Designing a helical minibinder against a DUF177 protein

The target is a DUF177 domain-containing protein from Verrucomicrobiae, or possibly one domain of it: MDVFLSEIPEEGLHLEGEFPPAIFELATEDPIRPAGPVHYEATIFAFEEVITVHGRLSGPFELQCGACLEYFPYEADFPHWSSELDREPDQESFDLETLVREDFLLNLPSHPRCDEYVEGRVCPKADLVEEFSDEADAPDPDSPRPNVWGALDEWKQ

The starting binder has 65 residues: QSSTEKMFETIIRLLKKYEEKAKNGEDPEYYLEMYLVLLKALMRLMRRHAKKEKEEKKKKKKKNN

A model of the two together, with the target as the first chain:
Amino acid sequence: MDVFLSEIPEEGLHLEGEFPPAIFELATEDPIRPAGPVHYEATIFAFEEVITVHGRLSGPFELQCGACLEYFPYEADFPHWSSELDREPDQESFDLETLVREDFLLNLPSHPRCDEYVEGRVCPKADLVEEFSDEADAPDPDSPRPNVWGALDEWKQ
Amino acid sequence: QSSTEKMFETIIRLLKKYEEKAKNGEDPEYYLEMYLVLLKALMRLMRRHAKKEKEEKKKKKKKNN
């Protein structure tokens, strides 16, 4: 879906809509399975050097548990979605669909656990991941970790 | 005037406009939300340009060596 920069007013452009799950271009063996249309709400500014996008991303997924490898339902909701794109001098448009796809994939959890997201679920392999998580992160005793997952995703900022 | 200066000048002008509209009671919930969105954008862009200046200083030091 192309958004033309000439159509973006100075006070910003507000768009809301849905994309089909096919935009993710994922195979059935991938750890992320879109489970239905995804919703976006976007406020867009086109400045001299940058295009900024702010709003909300939401939609249903199935994620593969990092421990037991079973798929479980996950309702994605990113109410503080914010993104920026470099603006080329002669750029006429940008592809909102590509941006939404990429930002969903960046915001989804990378090592989710089924017992974390599905009420009442007991993960049969919970102990294995805790062991692996400690070894996957080269220990720095002076570097505290703010969550229960030992392998905090550094790209998630 | 550079593209960077025009960009920041535009954002600052919009921030002032939205603050004024909210103070005057013109859909204050909307314009306050837009103000916060633009303020967040300004902060991100300032950090981005600070990184660019740091990288340009590294290039100058490497070039002089």

The site is a sheet surface bordered by loops. Target strands contribute T43, F45, V50, T52, H54, S82, E84 and D86, while loops supply E10 and E11, F47 to E49, and P79 and H80. The binder lays its first helix along the acidic loops and its second across the strands. Every structure here is a prediction, and every binding outcome is computed from those structures, with nothing measured.

The first candidate is M34→E, replacing a second-helix methionine that rests on target T43 and F45. It is predicted to bind far worse, and no reliable binding mode emerges. The likely cost is burying a carboxylate against an aromatic ring.

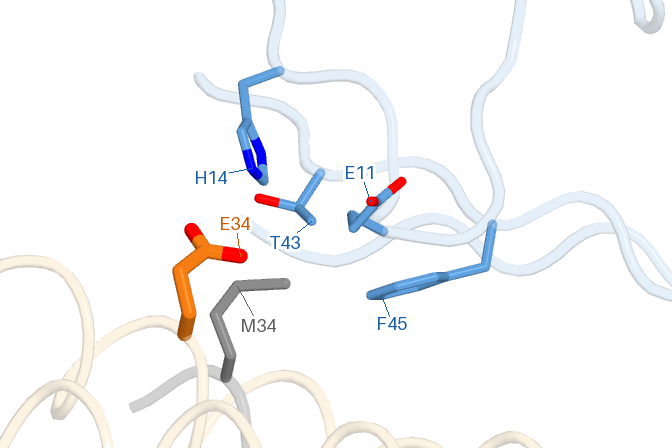
M34→E near target T43 and F45, with the old side chain gray, the new one orange and target residues blue. Dashes in these pictures mark polar contacts in a single prediction; the text goes by what most predictions agree on, which may be fewer bonds.

Next, M7→H changes a first-helix residue that lies against target F47 and V50 and makes a backbone hydrogen bond with target E48. Predicted affinity decreases sharply. The binder cannot be placed with confidence, perhaps because a rigid, polar ring fits this greasy patch less well than flexible methionine.

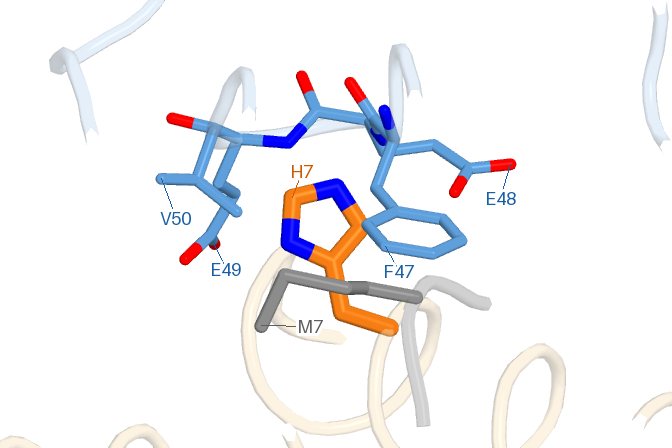
M7→H laid onto the earlier pose, beside target F47, E48 and V50.

K6→Y/L14→K/L38→M alters residues that touch target E48, E10 and F45, respectively. This candidate is far inferior by the score, with no dependable pose. A charge at position 14, near the target's phenylalanines, could be responsible, but the three effects cannot be separated.

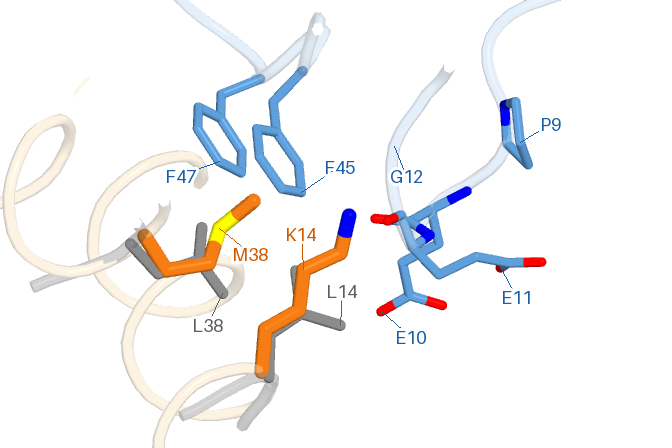
L14→K and L38→M laid onto the earlier pose, with target E10, E11, F45 and F47.

L14→S changes only the leucine lying against target E10. It underperforms badly in silico and leaves the docking uncertain. Serine is small and polar, so the position probably needs nonpolar bulk even beside an acidic loop.

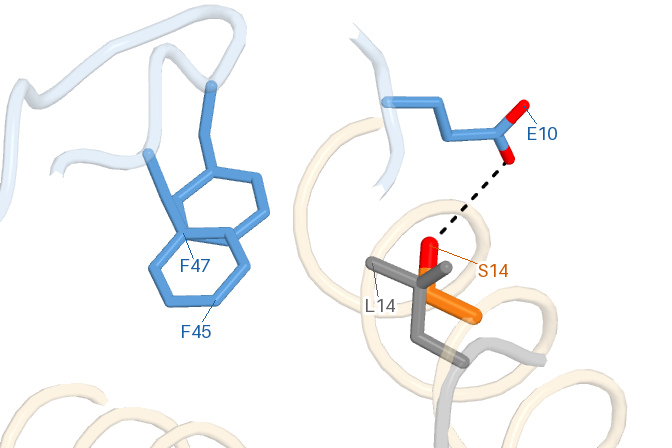
L14→S with target E10, F45 and F47.

In L14→F/V37→I/L45→I, the old side chains meet target E10, H54 and V50, in that order. The candidate is predicted to bind worse. All three contacts survive and F14 also reaches target E11, but binder R48 loses its salt bridge to target E84. Shape may matter as well as hydrophobicity, though no single swap can be blamed.

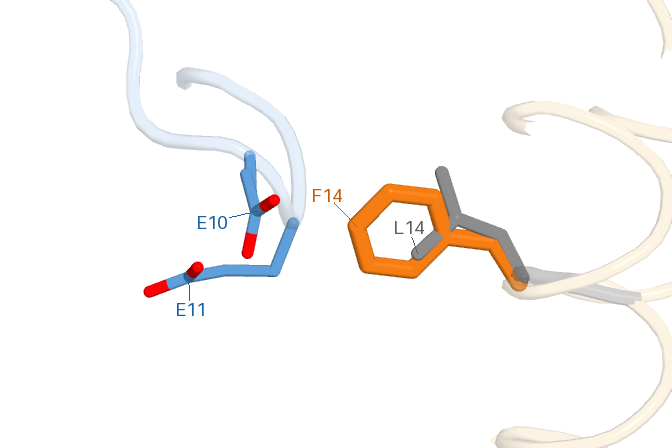
L14→F beside target E10 and E11, with the old binder laid onto the new pose.

K6→H replaces the lysine that leans on target E48. Predicted affinity decreases. The histidine only grazes target E10, and the binder shifts, its T10 moving from target F47 to E10. Losing a positive charge near acidic loops is a plausible cause.

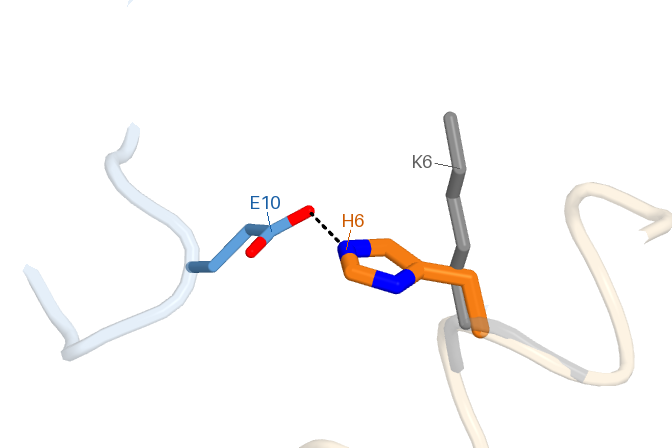
K6→H near target E10, with the old binder overlaid on the new pose.

L45→W enlarges the second-helix leucine that sits against target V50. The result is far inferior by the score. No trustworthy complex is predicted, which suggests there is too little room for an indole beside this target loop.

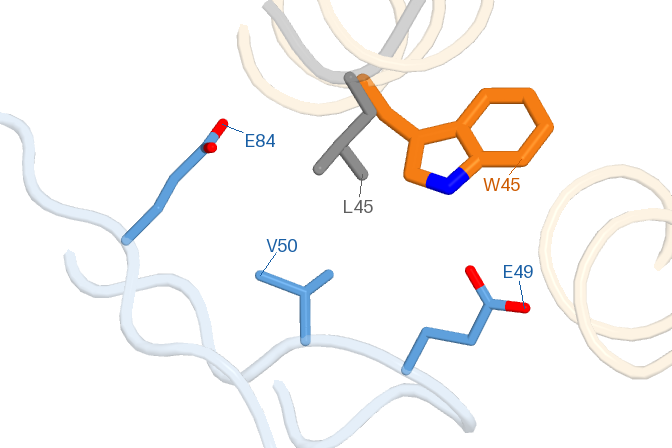
L45→W with target E49, V50 and E84.

I11→V trims one carbon from a side chain touching target F47. This candidate underperforms in silico. Valine still reaches the ring, though presumably less snugly, and the distant salt bridge from binder R48 to target E84 disappears. The starting sequence remains the best design so far.

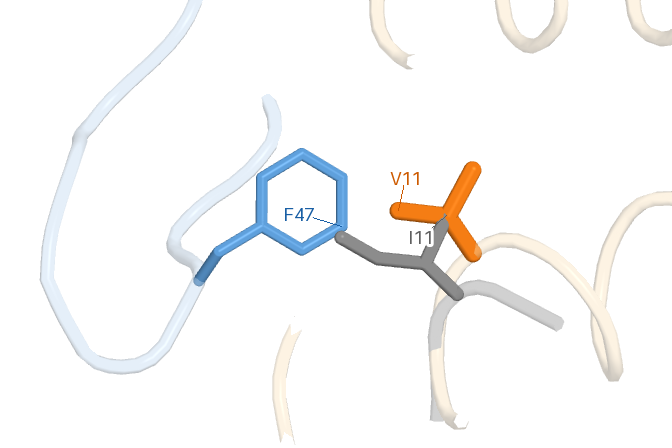
I11→V beside target F47.

E33→S changes a second-helix glutamate that has no steady partner on the target. It is predicted to bind better and becomes the best design so far. Serine hydrogen-bonds to target H54, and the pose shifts: binder T4 switches its hydrogen bond from target E49 to E48, and binder T10 moves from target F47 to E10. A short hydroxyl side chain probably lets the helix settle against the sheet, while also removing a negative charge near an acidic target.

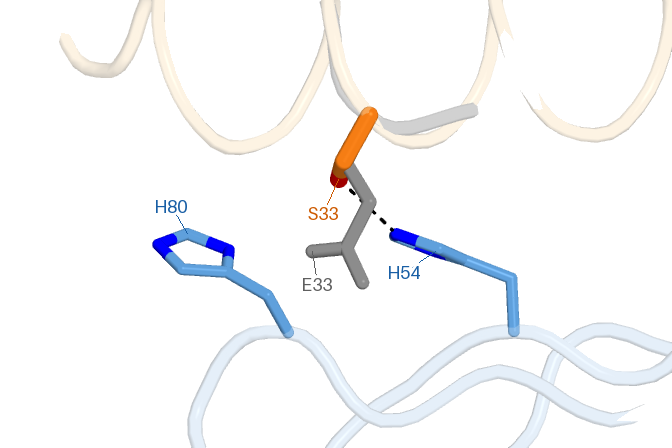
E33→S with target H54 and H80, the old binder laid onto the new pose.

On that background comes V37→T, at a valine now touching target T52. Predicted affinity increases, and the swap is carried forward with S33. Threonine lies against target H54 and hydrogen-bonds to target S82. It keeps valine's branched shape while adding a hydroxyl, which seems to suit this polar part of the sheet enough to offset hydrogen bonds lost by binder R44 and H49.

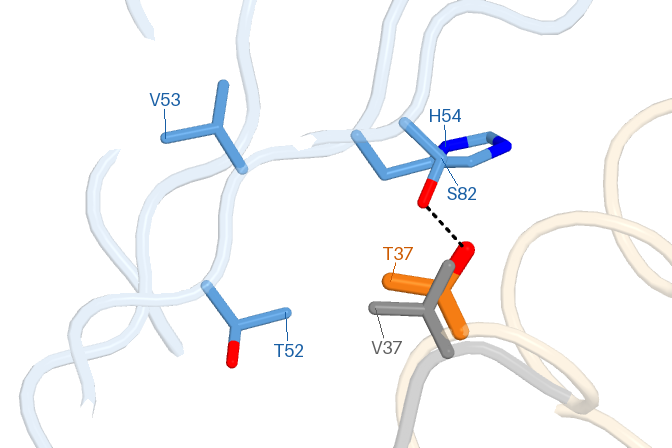
V37→T among target T52, H54 and S82.

S3→K lengthens a residue near the binder's N terminus that only brushes target E48. The candidate is about level by the score and is not kept. Lysine finds no lasting partner, so a nearby opposite charge is apparently not enough.

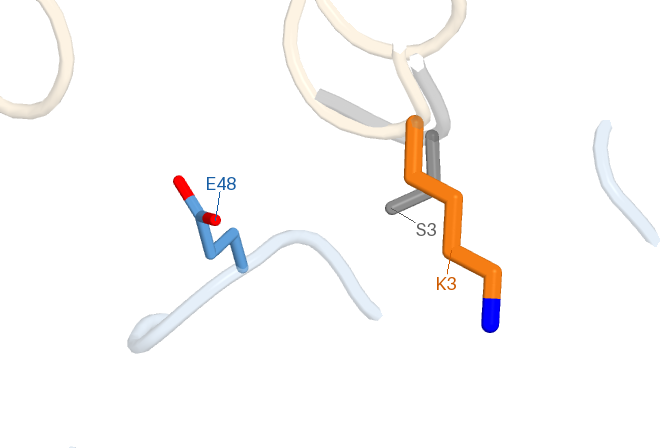
S3→K near target E48.

S33→K replaces the serine that hydrogen-bonds to target H54 and nestles against both H54 and H80. It is predicted to bind far worse. Lysine still touches both histidines, but the hydrogen bond goes, along with those from binder M34 to target H54 and binder T37 to target S82. Since serine outdoes both glutamate and lysine, small size and hydrogen bonding seem more important here than the sign of the charge.

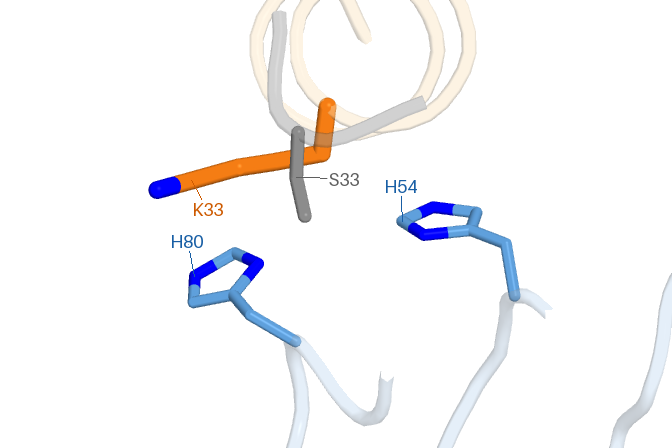
S33→K beside target H54 and H80.

T10→Q/Y30→E/A41→V changes residues in contact with target E10, H54 and F47, respectively. It outperforms the best design so far in silico, and all three swaps join S33 and T37. Q10 hydrogen-bonds to the backbone of target E10 and also reaches F47, while V41 fills space among target F47, T52 and E84. E30 only skims target H54 and P79. Fuller enclosure of F47 is an attractive explanation, but the gain belongs to the set.

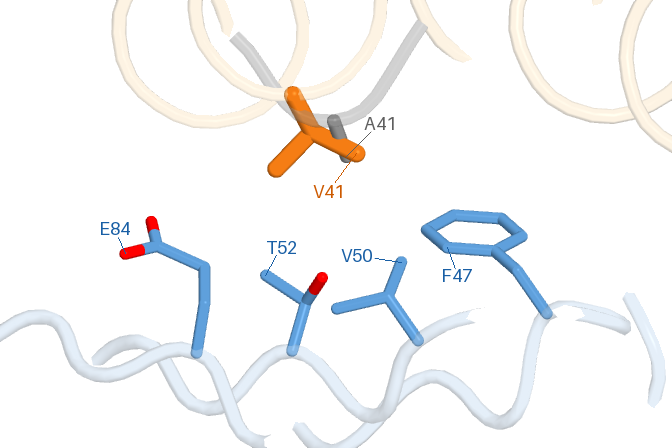
A41→V among target F47, V50, T52 and E84.

In M7→H/Y18→F/L45→R, the methionine covers target F47, E48 and E49, the tyrosine lightly touches target E11 and F45, and the leucine meets target E49. Predicted affinity decreases steeply, and the binder's placement becomes unreliable. M7→H did the same alone on the starting design, so it may be sufficient here.

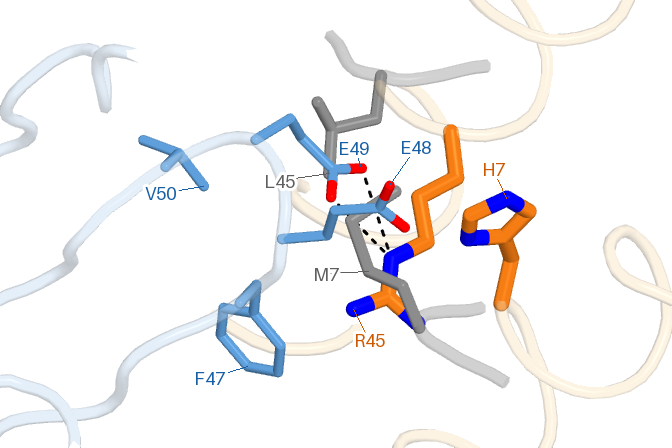
L45→R and M7→H around target F47, E48, E49 and V50.

I11→M/R13→V/R44→P replaces an isoleucine on target F47 and two arginines that form salt bridges with target E10 and D86. This candidate is far inferior by the score and has no convincing pose. Both ion pairs become impossible, and proline is likely to distort the second helix, although the share of each swap is unknown.

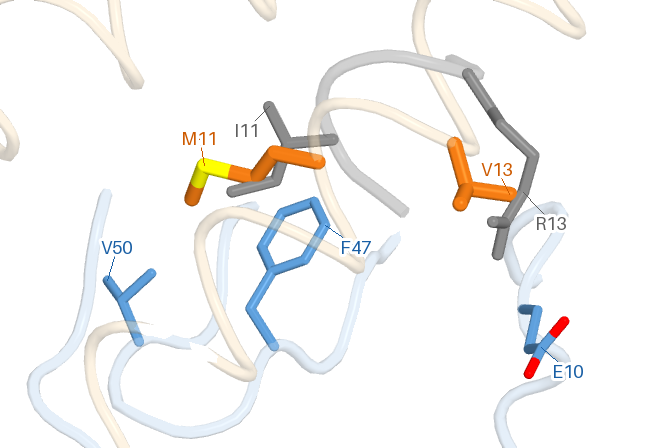
I11→M and R13→V with target E10, F47 and V50.

E29→L puts a hydrophobic residue where glutamate makes only glancing contact with target H80. It is predicted to bind much worse. Leucine has no steady contact, and far away the binder's T4, M7 and H49 lose interactions with target E48 and E49, while its K52 gains a salt bridge to E49. The local contacts do not explain so large an effect.

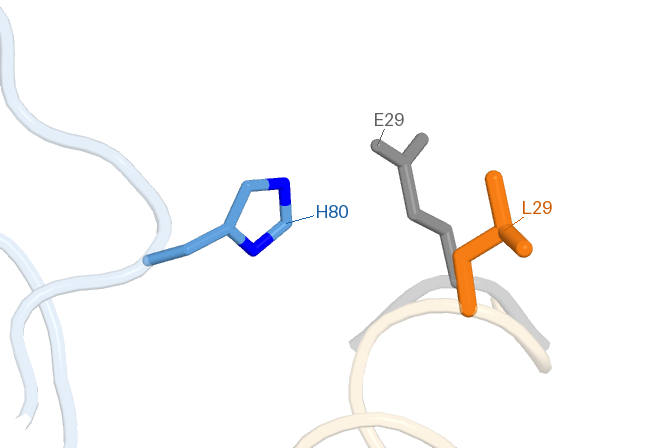
E29→L near target H80.

H49→K exchanges a histidine that rests against target E49 and hydrogen-bonds to it. The candidate underperforms in silico. The new lysine does not engage the target, and although binder K52 pairs with E49, binder M7 loses touch with it. Histidine's particular fit seems to be worth more than an added charge.

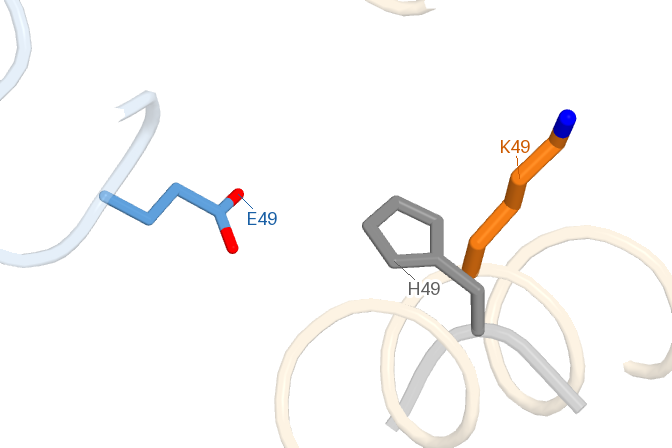
H49→K beside target E49.

K17→G removes a first-helix side chain that just reaches target E11. Predicted affinity is essentially unchanged, and lysine stays. Glycine makes no stable contact, consistent with a peripheral position that contributes little.

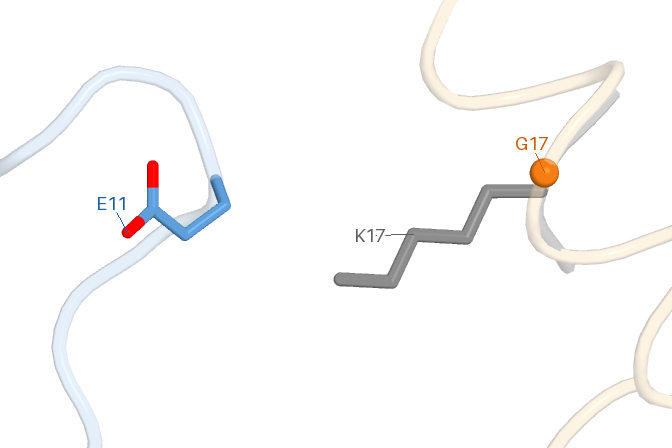
K17→G near target E11.

M34→F puts a ring in place of the methionine lying across target T43, F45 and H54. It performs comparably in silico, so methionine is retained. Phenylalanine keeps the same partners, and binder Y18 comes against target F45. Taken with the glutamate result, this suggests a position that needs a hydrophobic side chain but allows some variety of shape.

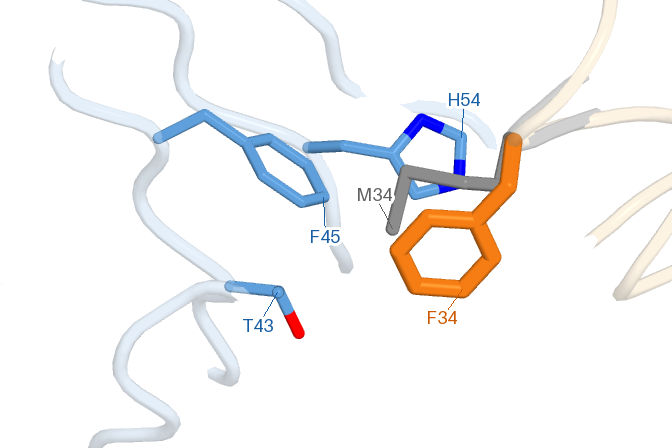
M34→F with target T43, F45 and H54.

The best design overall carries T10→Q/Y30→E/E33→S/V37→T/A41→V. It is predicted to bind far better than the start, with a confidently modelled interface, and its sequence is: QSSTEKMFEQIIRLLKKYEEKAKNGEDPEEYLSMYLTLLKVLMRLMRRHAKKEKEEKKKKKKKNN

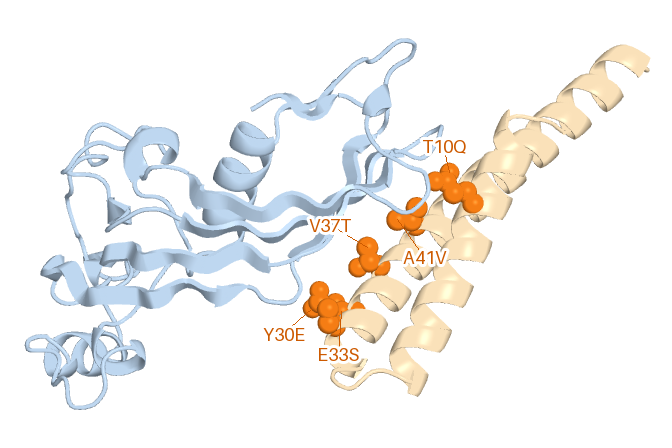
The whole final complex, with the target pale blue, the binder pale orange and side chains that differ from the start as orange spheres.

The predictions favor a binder that covers target F45 and F47 with well-fitted nonpolar side chains, here M7, I11, L14, M34, L38 and V41, with Q10 linking F47 to the backbone of target E10. Opposite target H54, H80 and S82, they favor small hydroxyl residues, serine at binder position 33 and threonine at 37. Around the acidic rim, binder R13 pairs with target E10, binder R44 and R48 pair with target D86, and binder L45, R48 and H49 meet target E49.

They disfavor polar or charged replacements at binder positions 7, 14 and 34, a shorter side chain at 11, a long charged one at 33 and tryptophan at 45, and proline within the second helix is probably best avoided too. Binder K6, E29 and H49 are worth keeping. Despite the target's acidity, no added lysine improves predicted binding, which appears to depend more on close fit and well-placed hydrogen bonds.